# Sequence edits in a minibinder for a bacterial THUMP domain-containing protein

The target is a bacterial THUMP domain-containing protein.

Target sequence: MKDWNVVVTSYMHQEKRLLQELRGLGEFQPTGFRAVLIGQVHDIVEFLEILRERCEKKPFLPELLSSVVPIRKVFPFTLDNLMARLQEEALALGPEIGDRAFYVRMQRRGHKGELSSQEVEQALDQFLKEELSGRGQKCHIDFVAPEAIVVVETVHNQCGLGLVTRELKERYPFIKIK

Starting minibinder: DDYEEDVNETDEERHYRYYGFGALQELLQSEKYAGNPAIKALKEKLQGNEPKTKQERKELVKYMKKTGAIDVWSEAQQ

Predicted complex (target, then binder):
Amino acid sequence: MKDWNVVVTSYMHQEKRLLQELRGLGEFQPTGFRAVLIGQVHDIVEFLEILRERCEKKPFLPELLSSVVPIRKVFPFTLDNLMARLQEEALALGPEIGDRAFYVRMQRRGHKGELSSQEVEQALDQFLKEELSGRGQKCHIDFVAPEAIVVVETVHNQCGLGLVTRELKERYPFIKIK
Amino acid sequence: DDYEEDVNETDEERHYRYYGFGALQELLQSEKYAGNPAIKALKEKLQGNEPKTKQERKELVKYMKKTGAIDVWSEAQQ
Repeated sequence: MKDWNVVVTSYMHQEKRLLQELRGLGEFQPTGFRAVLIGQVHDIVEFLEILRERCEKKPFLPELLSSVVPIRKVFPFTLDNLMARLQEEALALGPEIGDRAFYVRMQRRGHKGELSSQEVEQALDQFLKEELSGRGQKCHIDFVAPEAIVVVETVHNQCGLGLVTRELKERYPFIKIK
Repeated sequence: DDYEEDVNETDEERHYRYYGFGALQELLQSEKYAGNPAIKALKEKLQGNEPKTKQERKELVKYMKKTGAIDVWSEAQQ
């Protein structure tokens, strides 16, 4: 799967049951990382609405579903090109960030010992703050009370990039970013 | 989260790492915040001493969260 637009995590050992519940909402597959699924859905907003309604109607579903992270862009990467690709793709989110308080959150899956999520987060935070300020945007970095989170989700050699606003998290309680 | 070895850092610890002790000192010396109780308490606690170890930094951040100093610092960085 090359064009996934959602990351879905289950509680421990619940991947298969969650896959069954996601049947018909899009194409979902295991990632090889425990409890982590990737999916390609036709319309992310429609998917989130249907999932919210199902969680309300099926009390067992919240017991399977740990988190959902919407993704705007997926690209293949190497360790050498990751930061350049991230800077290019994340800057395209600039208009949606607007004047919001924001920060970058990376969930690294793969490249253990070779790729530091903290180093990537720090570098991308600084890059976006400088570039967006230089373009006249009044956004700032805030880790404690953000209005938006630039999410970076790697799965092996694929990097997913998205934007999660405070409003989105409020509407969809299963959208959880640490 | 066993597959994310670096995920123990809190948001407040990340704030400290991003801005650094220098920015915190500027906050403590700010006239704008000089009357703030959390800033006064933090100034008295630190007495100009920079935490030198990871554990000392974590304890300082925990203190700032408890007292509300971290929120004041966040406002100051806007």

All structures and outcomes here are inferred from computational predictions, not measured.

## Helix 1 and the N-terminal loop

What does Arg17Phe + Tyr19Leu, in the binder's first helix, do to the complex?

The pair is predicted to destabilize it. In the starting design, binder Arg17 lies against target Gln118 and hydrogen-bonds to Gln122, while binder Tyr19 hydrogen-bonds to the backbone of target Ile141. Neither new side chain can make such bonds, a plausible cost, though the variant has no reliable pose to confirm it.

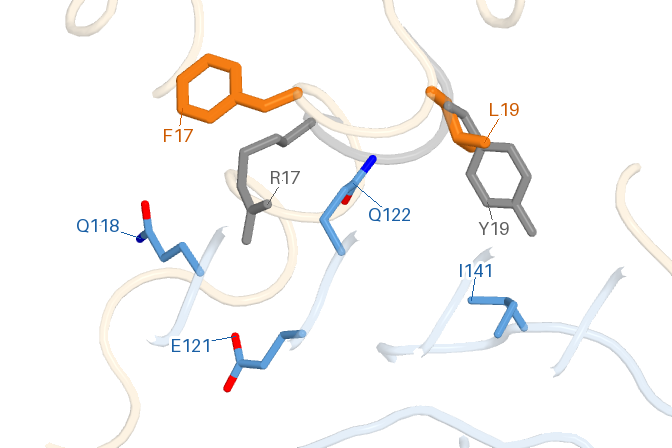
Arg17Phe + Tyr19Leu near target Gln118, Gln122 and Ile141, with old side chains gray, new ones orange and target residues blue. Dashes in these pictures mark polar contacts in a single prediction; only those that persist from model to model count as bonds in the text.

How does Asp6Asn, in the binder's N-terminal loop, fare?

It scores below the starting design. Binder Asp6 only grazes target Gln118. Asparagine keeps the shape and removes the charge, but so faint a contact does not explain the loss.

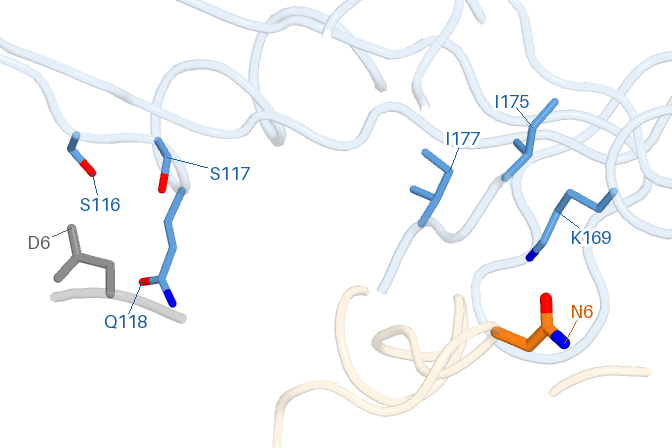
Asp6Asn with target Ser116, Ser117 and Gln118.

What follows from Tyr3Asp, earlier in that loop?

The variant scores about level with the start and is not kept. Binder Tyr3 rests against target Arg109, whereas Asp3 forms a salt bridge with target Arg108. The new charge pair may roughly repay the lost packing.

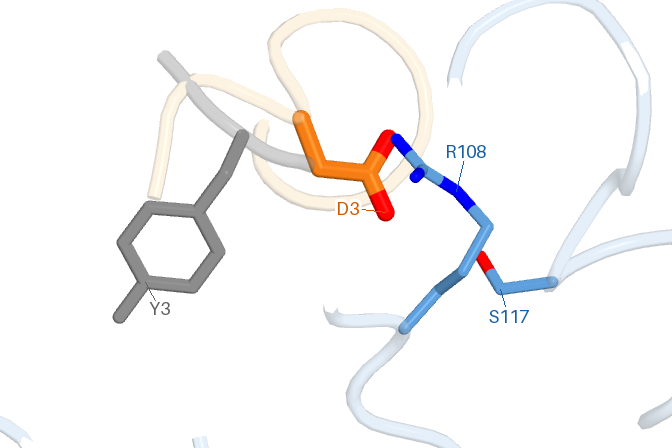
Tyr3Asp with target Arg108 and Ser117.

Back in helix 1, what is the effect of Tyr19Val?

It underperforms in silico. Valine is short and has no hydroxyl, so it cannot reproduce tyrosine's hydrogen bond to the backbone of target Ile141. Leucine shared that limitation in the first trial, which suggests that tyrosine's reach and polar tip matter.

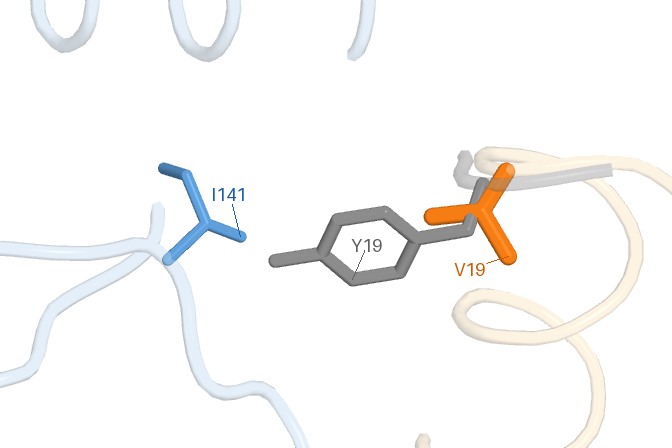
Tyr19Val with target Ile141.

How does the loop respond to Asp6His?

This variant scores above the start and becomes the working design. Binder position 6 merely swaps a light touch on target Gln118 for one on Ser117. Further along, however, binder Asp2 now packs against target Gly110 and hydrogen-bonds to the backbone of His111 and Lys112. The benefit may therefore be indirect, arising from how the loop settles.

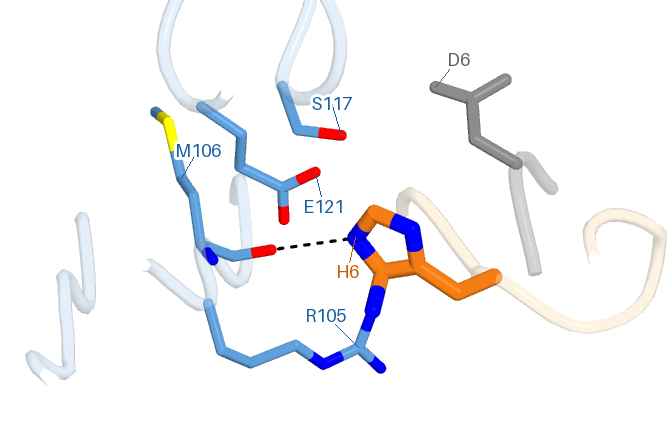
Asp6His with target Arg105, Met106, Ser117 and Glu121.

## The helix 1 tyrosines and the chain ends

With His6 in place, what happens when a loop edit and a helix edit combine in Tyr3Asp + Tyr18Arg?

The pair scores far below the working design. Before the edits, binder Tyr3 lies against target Phe33, Val36 and Arg109, and binder Tyr18 against target Gln126, Ile141 and Phe143. Charged side chains probably suit these partly nonpolar patches poorly. Tyr3Asp was neutral earlier, but Tyr3 has since gained partners, so Tyr18Arg cannot take all the blame.

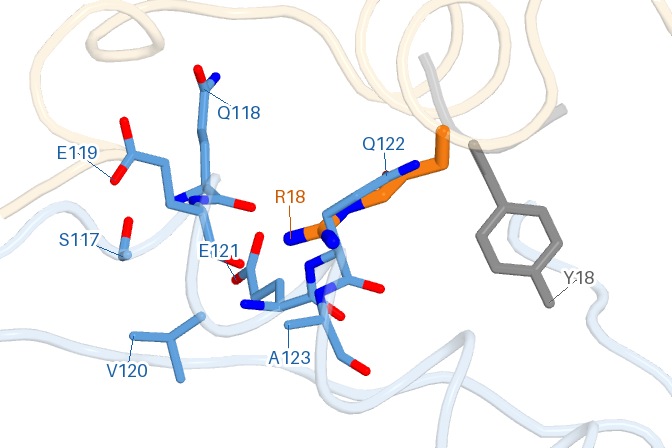
Tyr18Arg with target Gln118, Glu121 and Gln122.

Where does Glu12Ile + Tyr19Met, both in helix 1, leave the design?

It is predicted to destabilize the complex severely. Binder Glu12 only brushes target Val144, and Tyr19 now only brushes target Ile141. This is another loss involving Tyr19, but such light contacts do not explain its size, and either edit could be responsible.

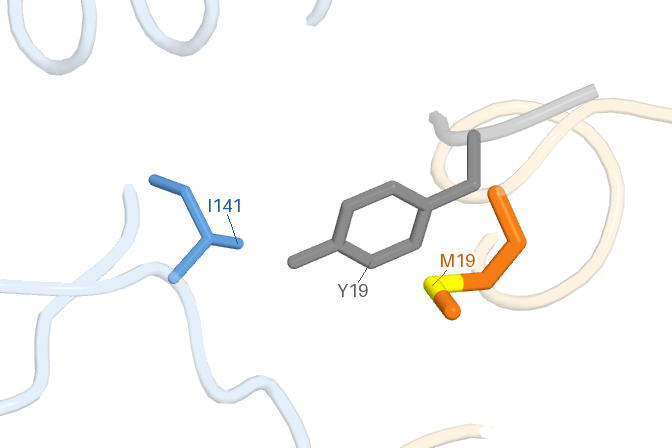
Tyr19Met with target Ile141.

What comes of Asp2Ile + Arg17Tyr, in the loop and helix 1 respectively?

The variant underperforms in silico by a wide margin. Binder Asp2 forms a salt bridge with target Arg108 and hydrogen-bonds along the backbone from Gly110 to Lys112, while binder Arg17 leans on target Gln118. Isoleucine's side chain offers neither charge nor hydrogen bonding, so it may unseat the loop, although the helix edit could also contribute.

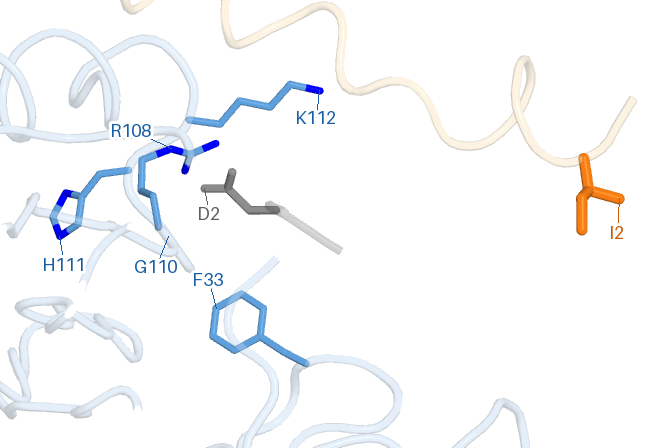
Asp2Ile with target Arg108, Gly110, His111 and Lys112.

How does Tyr18Val + Gln78Ser, in helix 1 and at the C-terminus, compare?

It scores about the same as the working design and is not carried forward. The binder shifts, with Val18 lying against target Glu121 and Gln122 in place of tyrosine's patch. Binder Ser78 keeps the contact with target His140 and adds a backbone hydrogen bond to Lys129.

Elsewhere, binder Glu9 gains a salt bridge with target Arg105, and binder Asp11 packs against and hydrogen-bonds to target Tyr103. Binder Glu4 loses its packing against target Ser117, as does binder Arg14 against target Glu121 and Phe143. The gains and losses appear to cancel.

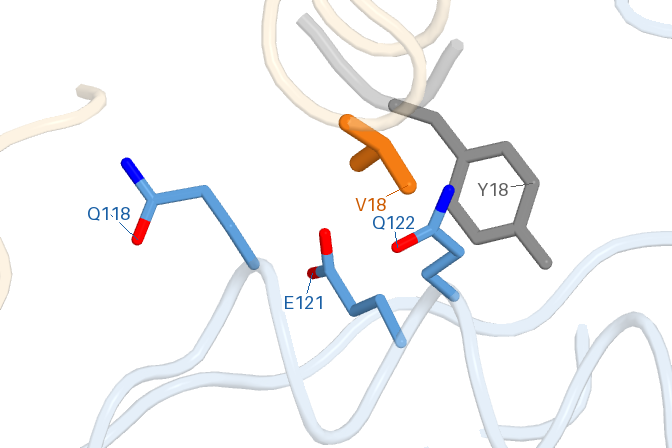
Tyr18Val with target Gln118, Glu121 and Gln122.

What does a larger ring, Tyr18Trp, do at that helix position?

It scores far below the working design, and the binder cannot be placed with confidence. Tryptophan may fit poorly where tyrosine meets target Gln126, Ile141 and Phe143, without finding an alternative arrangement as the valine variant did.

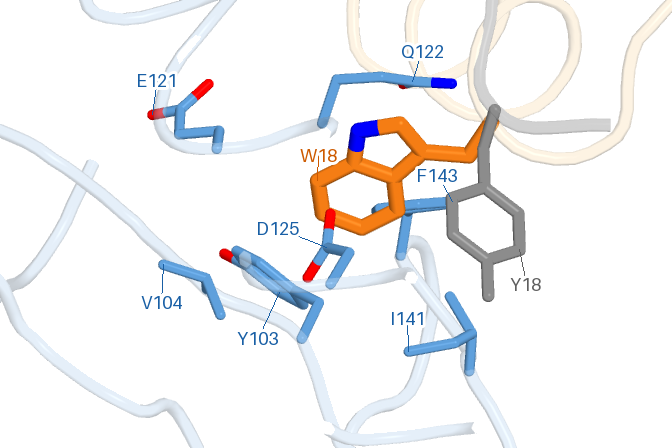
Tyr18Trp with target Asp125, Ile141 and Phe143.

What is the result of His6Asn + Tyr63Trp, in the loop and helix 4?

Together they are predicted to destabilize the complex greatly. Binder His6 only skims target Ser117, and binder Tyr63 has no consistent target contact, so direct contacts do not explain this. A change in the loop's shape or the binder's own packing is possible.

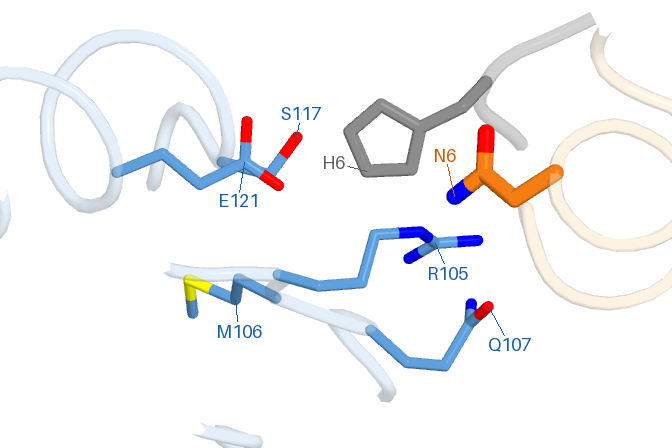
His6Asn with target Arg105, Met106, Ser117 and Glu121.

How does the tip of the N-terminal loop take Asp1Lys + Asp2Thr?

The variant underperforms heavily in silico. Binder Asp1 sits against target Phe33 and Arg34 and hydrogen-bonds to the Arg34 backbone, while binder Asp2 pairs with target Arg108. Removing both acids and adding a positive charge probably works against this basic surface.

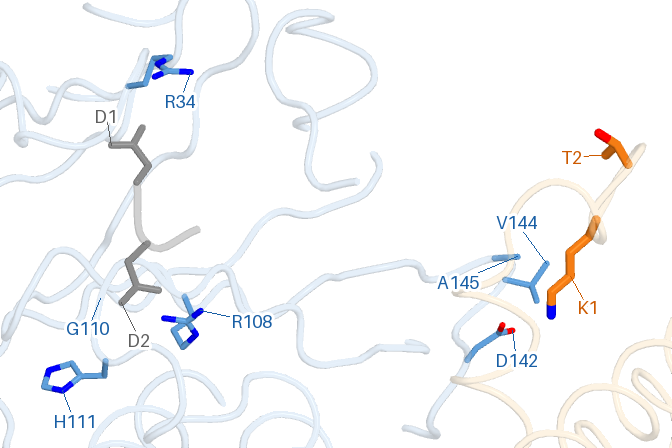
Asp1Lys + Asp2Thr with target Arg34, Arg108, Gly110 and His111.

What about Glu12Ile + Gln78Asn, in helix 1 and at the C-terminus?

This pair scores far below the working design. Binder Glu12 has only its glancing contact with target Val144, and binder Gln78 rests on target His140. Both trials containing Glu12Ile lose heavily, whereas a variant with Ser78 held level. That casts suspicion on Ile12, but no trial isolates it.

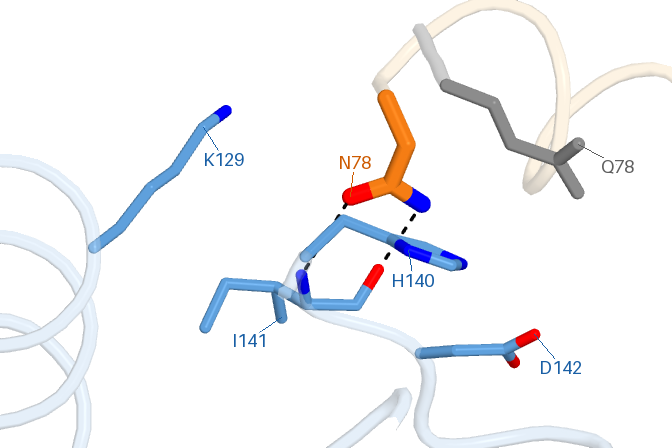
Gln78Asn with target Lys129, His140, Ile141 and Asp142.

What do two conservative loop edits, Tyr3Phe + Glu9Asp, bring?

They are predicted to destabilize the complex sharply. Binder Tyr3 loses its hydroxyl beside target Phe33, Val36 and Arg109, and binder Glu9, which scarcely reaches target Gln118, is shortened. Ring and charge both survive, so the known contacts give no clear reason.

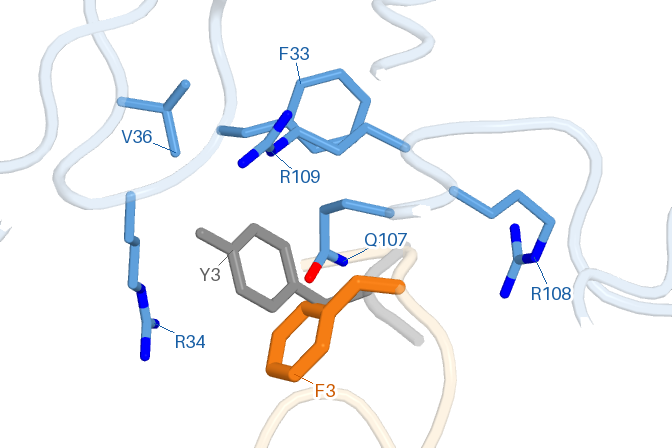
Tyr3Phe with target Phe33, Val36 and Arg109.

And how does Tyr18Phe fare in helix 1?

It falls far below the working design in silico. Phenylalanine keeps the ring that meets target Gln126, Ile141 and Phe143, so the missing hydroxyl seems important in this pose, although no specific hydrogen bond accounts for it. The valine variant managed without one, but in a shifted pose and with a second edit.

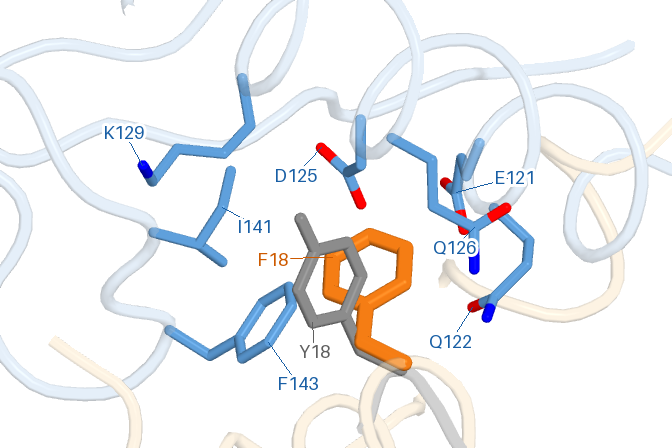
Tyr18Phe with target Asp125, Gln126, Ile141 and Phe143.

## Around target Phe143 and Ser117

What happens with Asp11Tyr, near the beginning of helix 1?

The edit is predicted to destabilize the complex strongly. Binder Asp11 lies against target Phe143. An aromatic partner might seem suitable, but tyrosine may be too bulky or rigid for the space; there is no dependable pose to check.

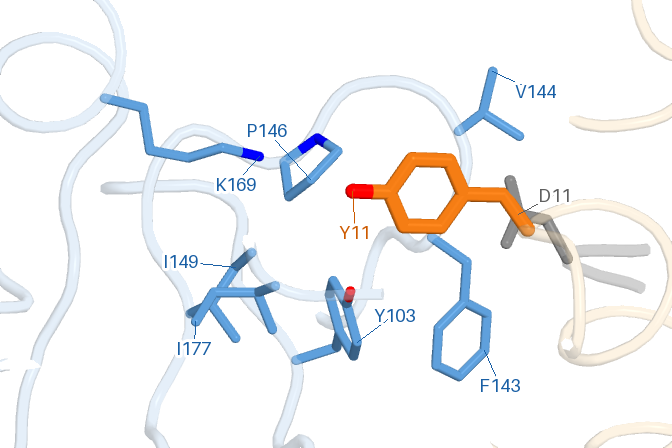
Asp11Tyr with target Tyr103, Phe143 and Val144.

How does His6Asn + Asp11Leu, spanning the loop and helix 1, compare?

It outperforms the working design in silico, and both edits are carried forward. Binder Leu11 packs against target Tyr103 as well as Phe143, plausibly because a medium-sized nonpolar side chain fits these rings. Binder Asn6 grazes target Gln118 instead of Ser117, and binder Asp2 loses its hydrogen bond to the backbone of target His111. Since Asn6 appeared earlier only in losing variants, Leu11 is the likelier contributor, though it is not tested alone.

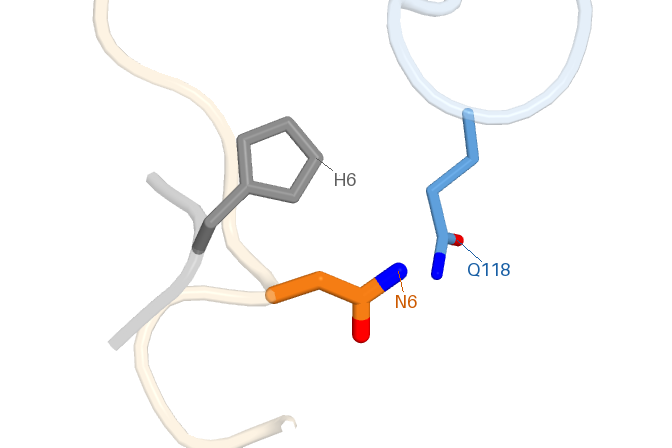
His6Asn with target Gln118.

What is the effect of shortening two loop acids with Glu4Asp + Glu5Asp?

The pair is predicted to stabilize the complex and is kept. Binder Asp4 retains the salt bridge with target Arg108 and a hydrogen bond to Ser117, giving up its other Ser117 contacts while gaining a bond to the Arg108 backbone. Binder Glu5 had no steady partner, but Asp5 nestles against target Ser116, Ser117 and Gln118, hydrogen-bonding to the Ser116 side chain and the backbone of the other two. The backbone of binder Tyr3 also bonds to target Arg108. Shorter acids may draw the loop closer, though the two edits cannot be credited separately.

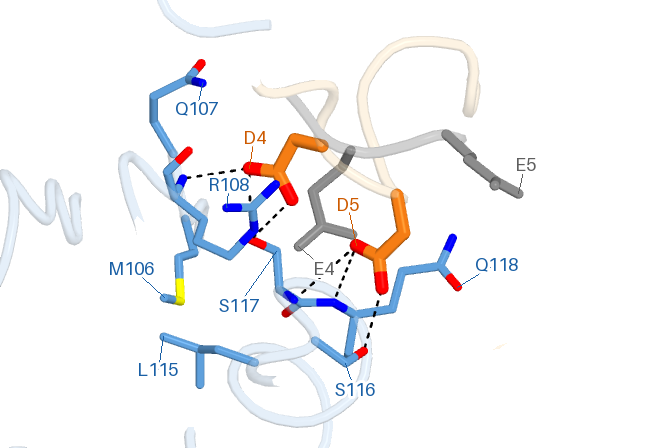
Glu4Asp + Glu5Asp with target Arg108, Ser116, Ser117 and Gln118.

## The whole interface

The best design carries Glu4Asp + Glu5Asp + Asp6Asn + Asp11Leu. It scores far above the start, and its interface is predicted with confidence.

Final minibinder: DDYDDNVNETLEERHYRYYGFGALQELLQSEKYAGNPAIKALKEKLQGNEPKTKQERKELVKYMKKTGAIDVWSEAQQ

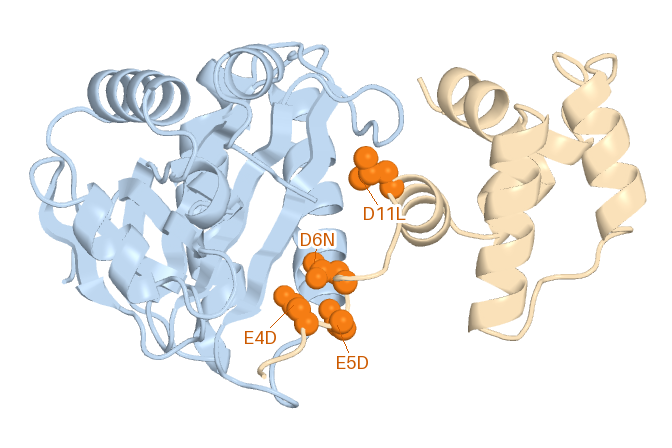
The final complex, with the target pale blue, the binder pale orange and side chains that differ from the start as orange spheres.

The predictions favor an acidic N-terminal loop. Binder Asp1, Asp2 and Asp4 pair with target Arg34 or Arg108, and binder Asp5 hydrogen-bonds along target Ser116 to Gln118. Position 6 depends on context: asparagine loses on its own, yet in the final complex it bonds to target Arg105, Met106 and Glu121.

In helix 1, they favor a medium-sized nonpolar residue at position 11, against target Tyr103 and Phe143. The best design also retains Arg14, paired with target Glu121 and Asp125, and Arg17, paired with target Glu121. Tyrosine is preferred at position 18, against target Ile141 and Phe143, and at position 19, reaching the Ile141 backbone.

The predictions disfavor tyrosine at binder position 11, phenylalanine or tryptophan at 18, and valine at 19. Paired edits warn, less conclusively, against removing the N-terminal acids, putting an aromatic residue at 17 or placing isoleucine at 12.